Engineer: A tryptophan flanked by arginines sits on a helix in this site, on a DUF4248 domain-containing protein from Bacteroidaceae.

The target is: MKKEEETFAIRTYDKAELASLYCPGREPGAALQNLYRWIRRIPRLTEELNATGYNKYRHCYLKQEVEIIVKYLGEP

The starting antibody Fv is: VH: QVQLVQSGAEVKKPGASVKVSCKAFGYTFTNYKMHWVRQAPGQGLEWVGWINPNSGRRKYAQKFQGRVTMTRDTSISTAYMELSRLRSDDTAVYYCAREDTGIPPRTLYVWGQGTMVTVSS VL: DIQMTQSPSSVSASVGDRVTIACRASQDVNFFLNWYQQRPGKAPQLLIYAATSLQSGVPSRFSGSGSGTDFTLTINSLQPEDFATYYCQQNDRRPFTFGGGTKLEIK

Structure prediction before any mutation:
């Protein structure tokens, strides 16, 4: 079945790139700070993310990490 | 002032389509996702879907998948919702509402005035 | 999808009364719970976000409490303008579902 005008793909994203999809039109750094705050406020998301061996200092979210984020926040 | 202004009431027959518009004023249209919420007479609120006006990306509630199309025209700061193959239980007031990105995010603070869509024989 | 159940579906009360409205989520939504007020013929208006935080301009007689799955909206000392329908909405994960509403009527 053909999707509508555009679709979001589950893949590796630069963190600021993914954040900008959730918070459109903003500077990437500001969008990323919002995304960090959203994630921190959902304990199950944080727990599941950390269980993957998530590295908070990496500049990207891996595909598996993006799947977890989308599970709790929905697609951007 | 931040404001959403919707198109006027529509009367349609079953099987037809309707396209409701929602024009944004007083803010940067592409900075905020736009939601559509409907309310049948005497009933509660029902989420229809949303559009990211910056990218044009959208997501629909499953019950509307295949019948609803959400679009936008950034040159006139306007969002649209089109619902096809109308039936009588689609009779409702349709609202657009802007998603606030504050903390916490994703509240619906700014709402349009609503557009009554009546589907009758 | 997360089901949101409100109770009661309607309540009759007098000016000056204290009213509580319950909202239950079928799954843990943390504090991602909003309350909206809808007056007849008007669009909904945000009252409370993050379960307990009052939106700017909302009178202090409104309060929200709860987290996880059980939430309460309380209106202390009802005023005539408070007679409306109240909806909870979870915004933890999509689709952002609403409760069925609680109609508050003047006795």
């Amino acid at each position: 079945m053909k999707k509508e005008e555009e679709t979001f793909a589950i893949r590796t994203y630069d963190k600021a790139e993914l954040a900008s999809l959730y918070c459109p039109g903003r500077e990437p750094g500001a969008a990323l700070q919002n995304l960090y705050r959203w994630i921190r406020r959902i304990p199950r998301l944080t727990e599941e993310l950390n269980a993957t061996g998530y590295n908070k200092y990496r500049h990207c979210y891996l595909k598996q990490e993006v799947e977890i984020i989308v599970k709790y926040l929905g697609e951007p | 002032q931040v404001q959403l202004v919707q198109s006027g009431a529509e009367v349609k027959k079953p099987g037809a389509s309707v396209k409701v518009s929602c024009k944004a004023f007083g803010y940067t249209f592409t900075n905020y996702k736009m939601h559509w919420v409907r309310q049948a007479p005497g009933q509660g609120l029902e989420w229809v879907g949303w559009i990211n006006p910056n990218s044009g990306r959208r997501k629909y509630a499953q019950k509307f998948q295949g019948r609803v199309t959400m679009t936008r025209d950034t040159s006139i700061s306007t969002a649209y919702m089109e619902l096809s193959r109308l039936r009588s239980d689609d009779t409702a007031v349709y609202y657009c509402a802007r998603e606030d990105t504050g903390i916490p995010p994703r509240t619906l603070y700014v709402w349009g005035q609503g557009t009554m869509v009546t589907v009758s024989s | 999808d997360i089901q949101m159940t409100q109770s009661p579906s309607s309540v009759s009360a007098s000016v000056g009364d204290r009213v509580t409205i319950a909202c239950r989520a079928s799954q843990d939504v943390n504090f991602f719970l909003n309350w909206y007020q809808q007056r007849p013929g008007k669009a909904p208006q945000l009252l409370i976000y993050a379960a307990t935080s009052l939106q700017s301009g909302v009178p202090s007689r409104f309060s929200g409490s709860g987290s996880g799955t059980d939430f309460t909206l309380t209106i202390n000392s009802l005023q005539p303008e408070d007679f409306a329908t109240y909806y909870c909405q979870q915004n933890d994960r999509r689709p952002f579902t609403f409760g069925g509403g609680t109609k508050l009527e003047i006795k």

Analyst: All structures and binding outcomes here are computed, with no experimental test. H: and L: mark the heavy and light chains, target residues have no prefix, and numbering is sequential along each chain.

Engineer: What do H:R58->K and L:D28->Q do?

Analyst: Computed binding stays level. In CDR-H2, lysine keeps arginine's salt bridge to E4 and adds backbone bonds to E4 and E6. Neither residue at L:28 steadily touches the target.

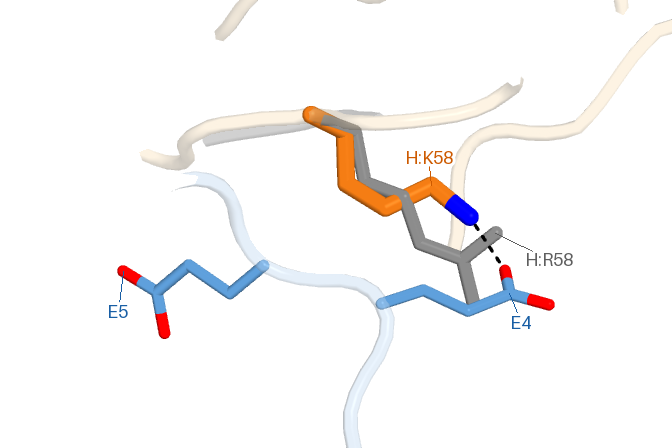
H:R58->K near E4 and E5, poses overlaid, with the old side chain gray, the new orange and target residues blue. Throughout, dashed lines are the polar contacts of just the one model drawn; the text goes by what most predictions agree on, which may be fewer bonds.

Engineer: And H:I103->D with L:D92->R?

Analyst: A predicted gain, making this variant the baseline. In CDR-H3, isoleucine only grazes R41, whereas aspartate forms a salt bridge with R37. Previously unengaged, L:92 now hydrogen-bonds to the K71 backbone. Either change could be responsible.

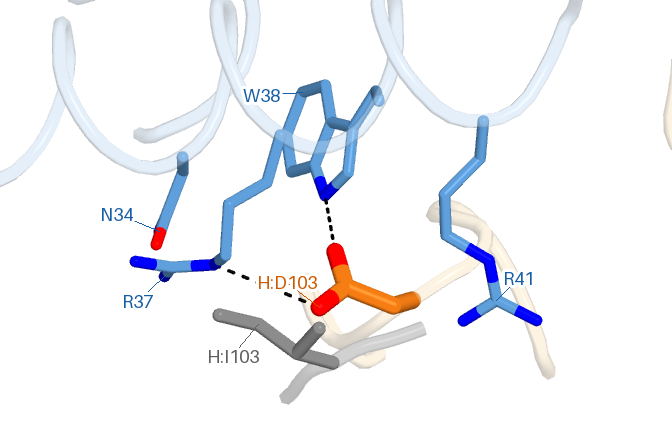
H:I103->D with N34, R37, W38 and R41.

Engineer: What about H:Y32->E and H:N52->E?

Analyst: Computed binding goes down. Tyrosine brushes P24 and R26, and asparagine rests on P24, but the variant cannot be placed reliably, so the cause is unclear.

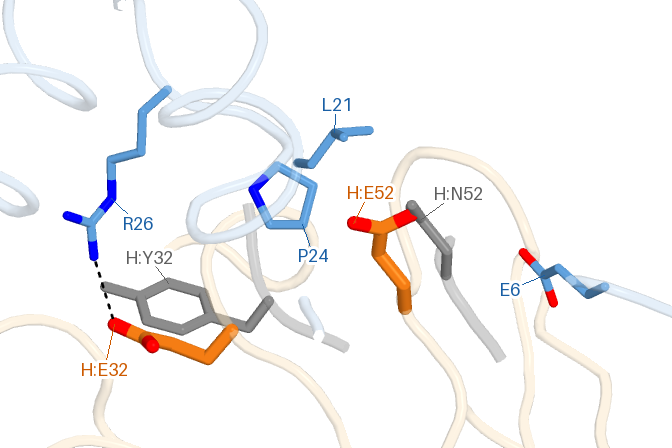
H:Y32->E and H:N52->E with E6, L21, P24 and R26.

Engineer: H:W50->L with L:R94->G?

Analyst: Comparable by the score. Tryptophan's packing on E6 disappears, as do arginine's bonds to the E75 and P76 backbone, suggesting these contacts are dispensable here.

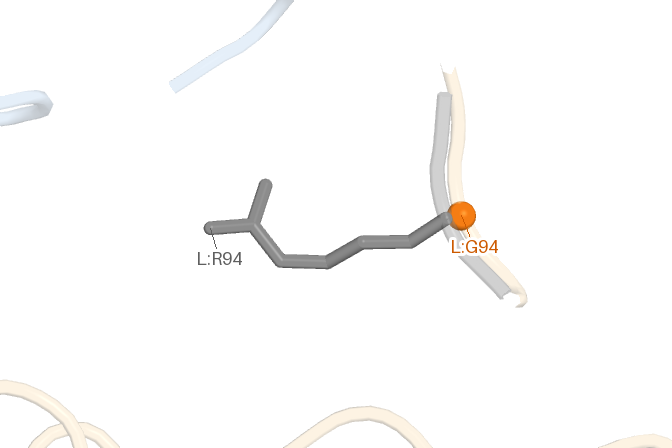
L:R94->G, poses overlaid.

Engineer: How do H:N52->Y and H:R58->K fare?

Analyst: There is no clear predicted gain or loss. Tyrosine keeps the P24 contact, while lysine lets go of E4 and E6. New contacts elsewhere, including L:F31 against W38, may compensate.

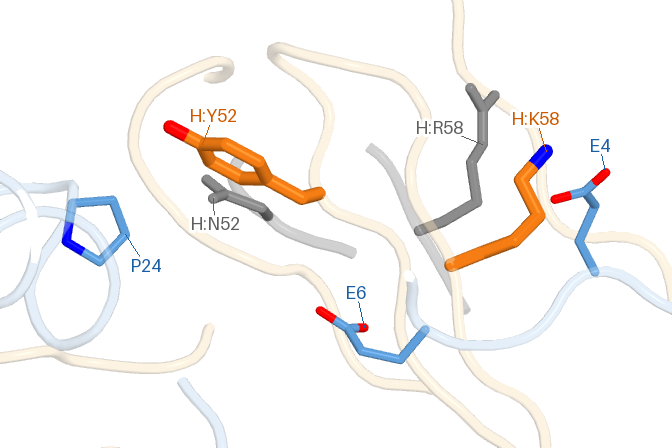
H:N52->Y and H:R58->K with E4, E6 and P24.

Engineer: And H:K33->W plus H:S55->R?

Analyst: Computed binding hardly moves. Tryptophan still meets P24 but lacks lysine's bonds to the L21 and P76 backbone. The arginine only skims E6 and L21, while H:R57 gains hydrogen bonds and H:R58 loses them.

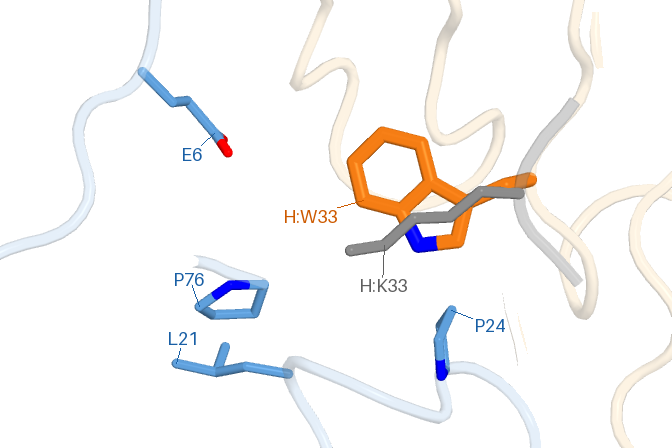
H:K33->W with E6, L21, P24 and P76.

Engineer: What follows from H:R58->I and H:D103->L?

Analyst: The variant is predicted to bind more weakly. Isoleucine stays against E4 but loses its backbone bond there. Leucine's backbone bonds to W38, yet its uncharged side chain cannot pair with R37, a plausible cost.

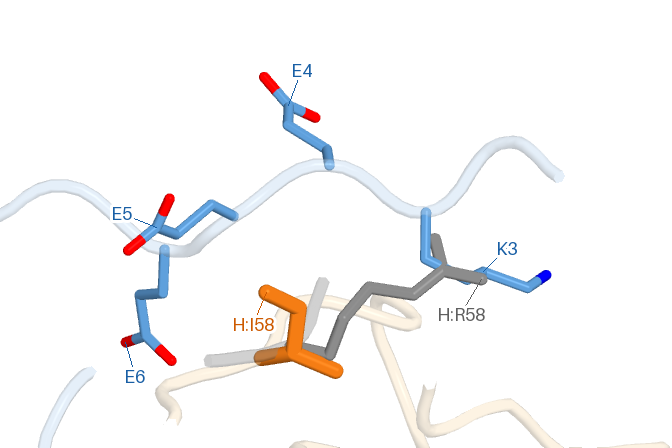
H:R58->I with K3, E4, E5 and E6.

Engineer: H:R57->Y with L:R94->V?

Analyst: About even by the score. Tyrosine extends the E6 packing to T7 and F8 and hydrogen-bonds to E75, while valine gives up the bonds to E75 and P76. The broader contact brings no evident net benefit.

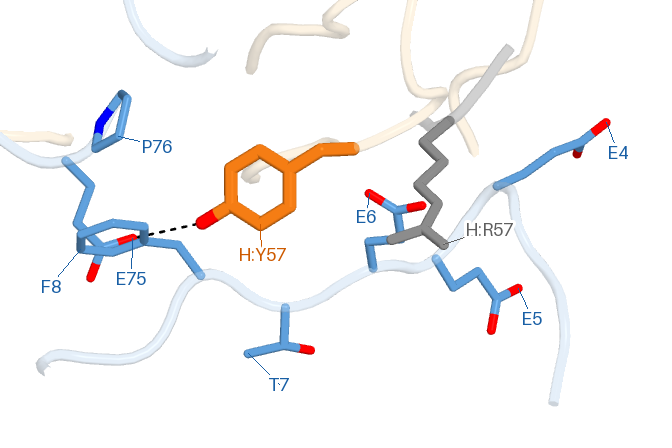
H:R57->Y with E6, T7, F8 and E75.

Engineer: Suppose H:R57->Y comes with H:T101->L.

Analyst: Computed binding is again similar. Tyrosine lies against E6, as arginine does. Leucine keeps C23 and exchanges threonine's hydrogen bond to R26 for packing on W38, possibly an even trade.

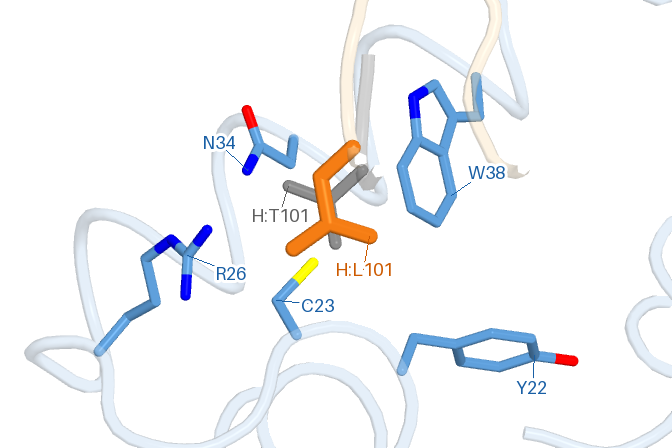
H:T101->L with C23, R26 and W38.

Engineer: What about L:N30->W and L:R94->A?

Analyst: A large predicted gain, and both changes enter the baseline. In CDR-L1, asparagine scarcely reaches Y72, whereas tryptophan packs against I42 and Y72 and bonds to the Y72 backbone. Its broad ring plausibly covers nonpolar surface. Alanine drops arginine's bonds, but H:K59 and H:R106 now engage E75. No variant separates the two contributions.

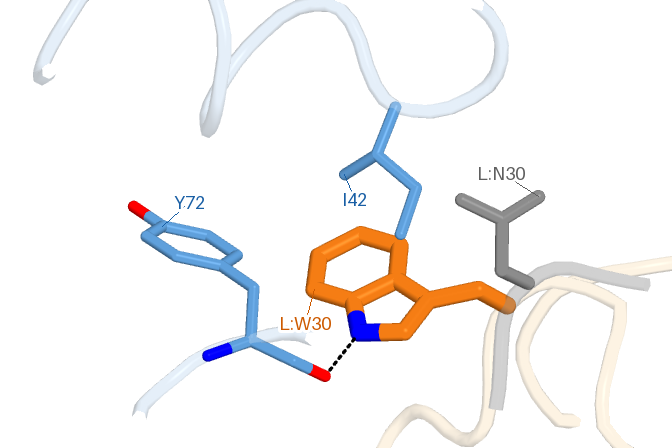
L:N30->W with I42 and Y72, poses overlaid.

Engineer: And H:K59->R with H:R106->Y?

Analyst: Computed binding goes down sharply. In the baseline, lysine pairs with E75 and H:R106 bonds to the L73 and E75 backbone. Tyrosine may be unable to replace arginine's several hydrogen-bond donors, but without a trustworthy pose that is conjecture.

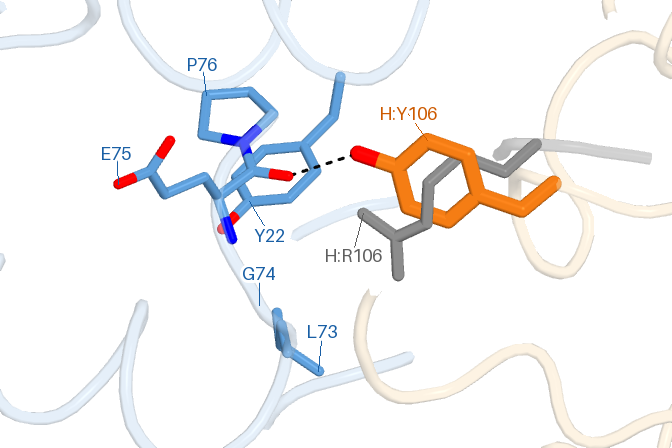
H:R106->Y with Y22, L73, G74, E75 and P76.

Engineer: How about H:K59->N and L:F32->L?

Analyst: This variant is predicted to bind more tightly and becomes the baseline. Asparagine exchanges the E75 salt bridge for a bond to the E6 backbone. Leucine keeps phenylalanine's L73 contact and adds G74. The antibody also shifts, bringing H:N31 against R26 and H:W50 against E6, so the benefit may lie in the overall fit.

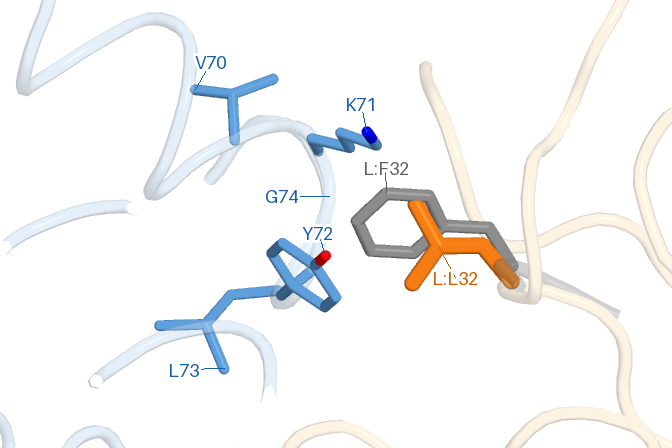
L:F32->L with Y72, L73 and G74, poses overlaid.

Engineer: H:N52->Y together with H:P105->I?

Analyst: Far inferior by the score. Tyrosine adds C23 and R26 contacts, but isoleucine loses proline's packing on W38 and the pose moves. Since H:N52->Y is tolerated in an earlier pairing, losing the compact proline is the likelier cause, though unproven.

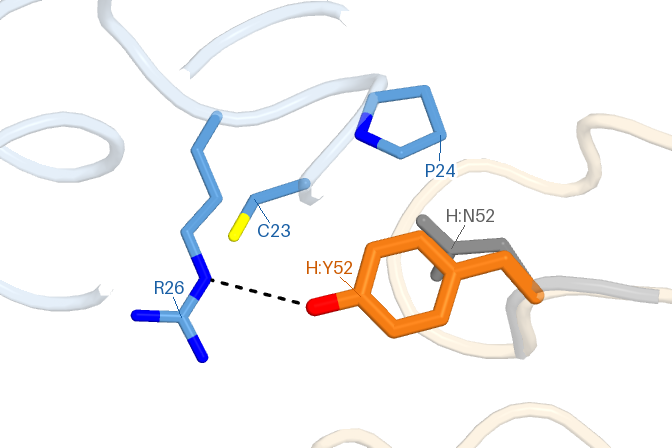
H:N52->Y with C23, P24 and R26, poses overlaid.

Engineer: What do H:N54->Y and L:L32->I give?

Analyst: A predicted loss. Tyrosine keeps the G25 contact, and isoleucine touches K71 and Y72 as well as L73 and G74. The contacts do not explain the decline.

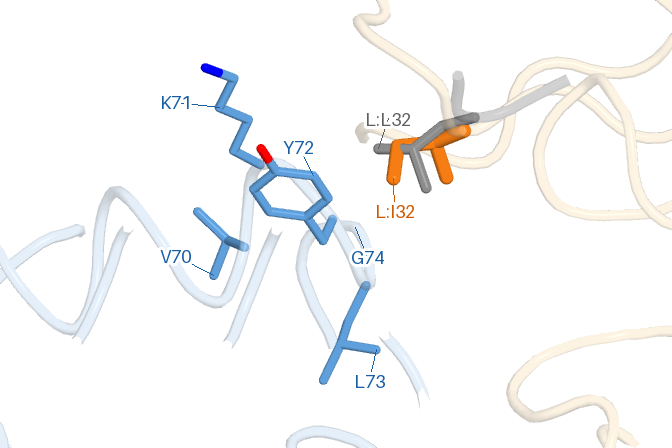
L:L32->I with K71, Y72, L73 and G74.

Engineer: And H:N59->K with H:D103->E?

Analyst: It is predicted to bind much more weakly. Lysine loses the bond to E6. Aspartate bridges both R37 and R41 in this baseline, while glutamate holds only R41, and neighboring H:G102 loses its bond to W38. The extra length may disturb the loop despite the conserved charge.

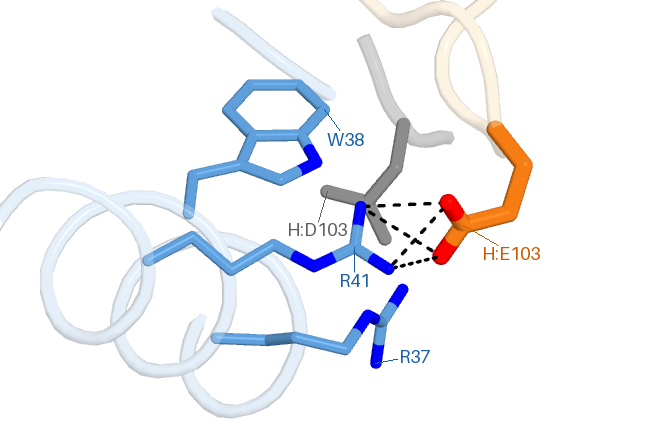
H:D103->E with R37, W38 and R41.

Engineer: H:Y32->F plus H:D103->G?

Analyst: A large predicted loss. Both aromatic residues are marginal to the interface, but glycine removes both salt bridges. The antibody repositions and loses contacts with E6, L21 and P24, consistent with a missing anchor.

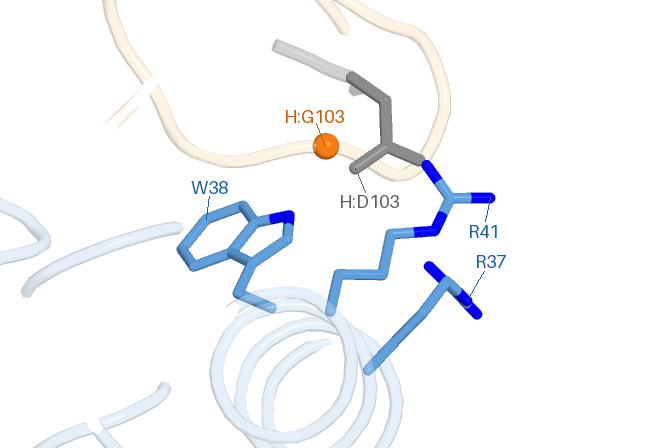
H:D103->G with R37, W38 and R41.

Engineer: How do H:R58->N and L:F31->D compare?

Analyst: Computed binding goes down. Asparagine releases E4 and E6, while aspartate swaps phenylalanine's packing on R44 for a salt bridge to R41. The pose shifts, and the new charge pair apparently fails to cover the losses.

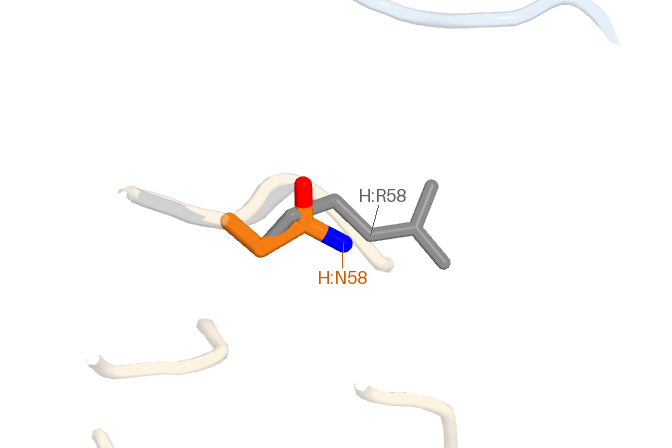
H:R58->N, poses overlaid.

Engineer: What about H:K33->R and H:N59->H?

Analyst: The variant is inferior by the score. Arginine keeps the L21 bond and adds an E6 salt bridge and P76 packing, while histidine bonds to E5 instead of E6. Elsewhere H:D103 loses R37, which may outweigh the additions.

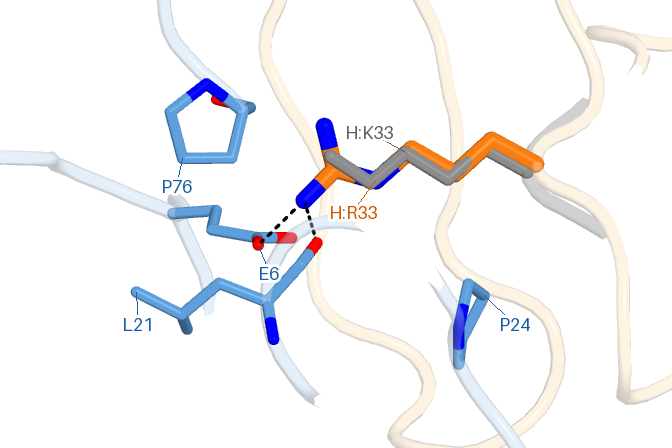
H:K33->R with E6, L21, P24 and P76.

Engineer: Which design ranks highest overall?

Analyst: The one carrying H:K59->N, H:I103->D, L:N30->W, L:F32->L, L:D92->R and L:R94->A, which is predicted to bind far more tightly than the start.

Its sequence is: VH: QVQLVQSGAEVKKPGASVKVSCKAFGYTFTNYKMHWVRQAPGQGLEWVGWINPNSGRRNYAQKFQGRVTMTRDTSISTAYMELSRLRSDDTAVYYCAREDTGDPPRTLYVWGQGTMVTVSS VL: DIQMTQSPSSVSASVGDRVTIACRASQDVWFLLNWYQQRPGKAPQLLIYAATSLQSGVPSRFSGSGSGTDFTLTINSLQPEDFATYYCQQNRRAPFTFGGGTKLEIK

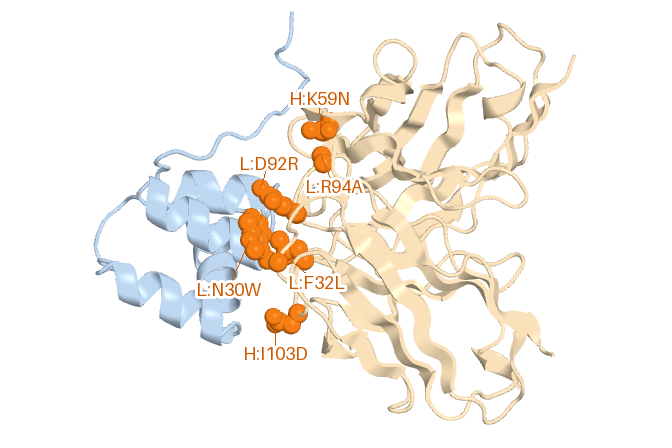
The final complex, with the target pale blue, the binder pale orange and side chains that differ from the start as orange spheres.

Engineer: So what does this target want from a binder?

Analyst: The predictions favor a CDR-H3 fitted around W38, though paired changes leave individual preferences as inferences. That means a short acid at H:103 for R37 and R41, proline at H:105 against W38, and arginine at H:106 donating hydrogen bonds to the backbone from L73 to E75.

On the light chain, they favor a large aromatic at L:30 near K71 and Y72, leucine at L:32 against L73 and G74, and arginine over aspartate at L:92. In CDR-H2, they favor backbone pairing from H:R58 to E4 and E6, beside a small polar asparagine at H:59. H:57 and L:94 appear more permissive.

The predictions argue against replacing H:D103, even with glutamate, against exchanging H:P105 or H:R106 for bulky uncharged residues, and against adding contacts at the expense of those around R37 and W38.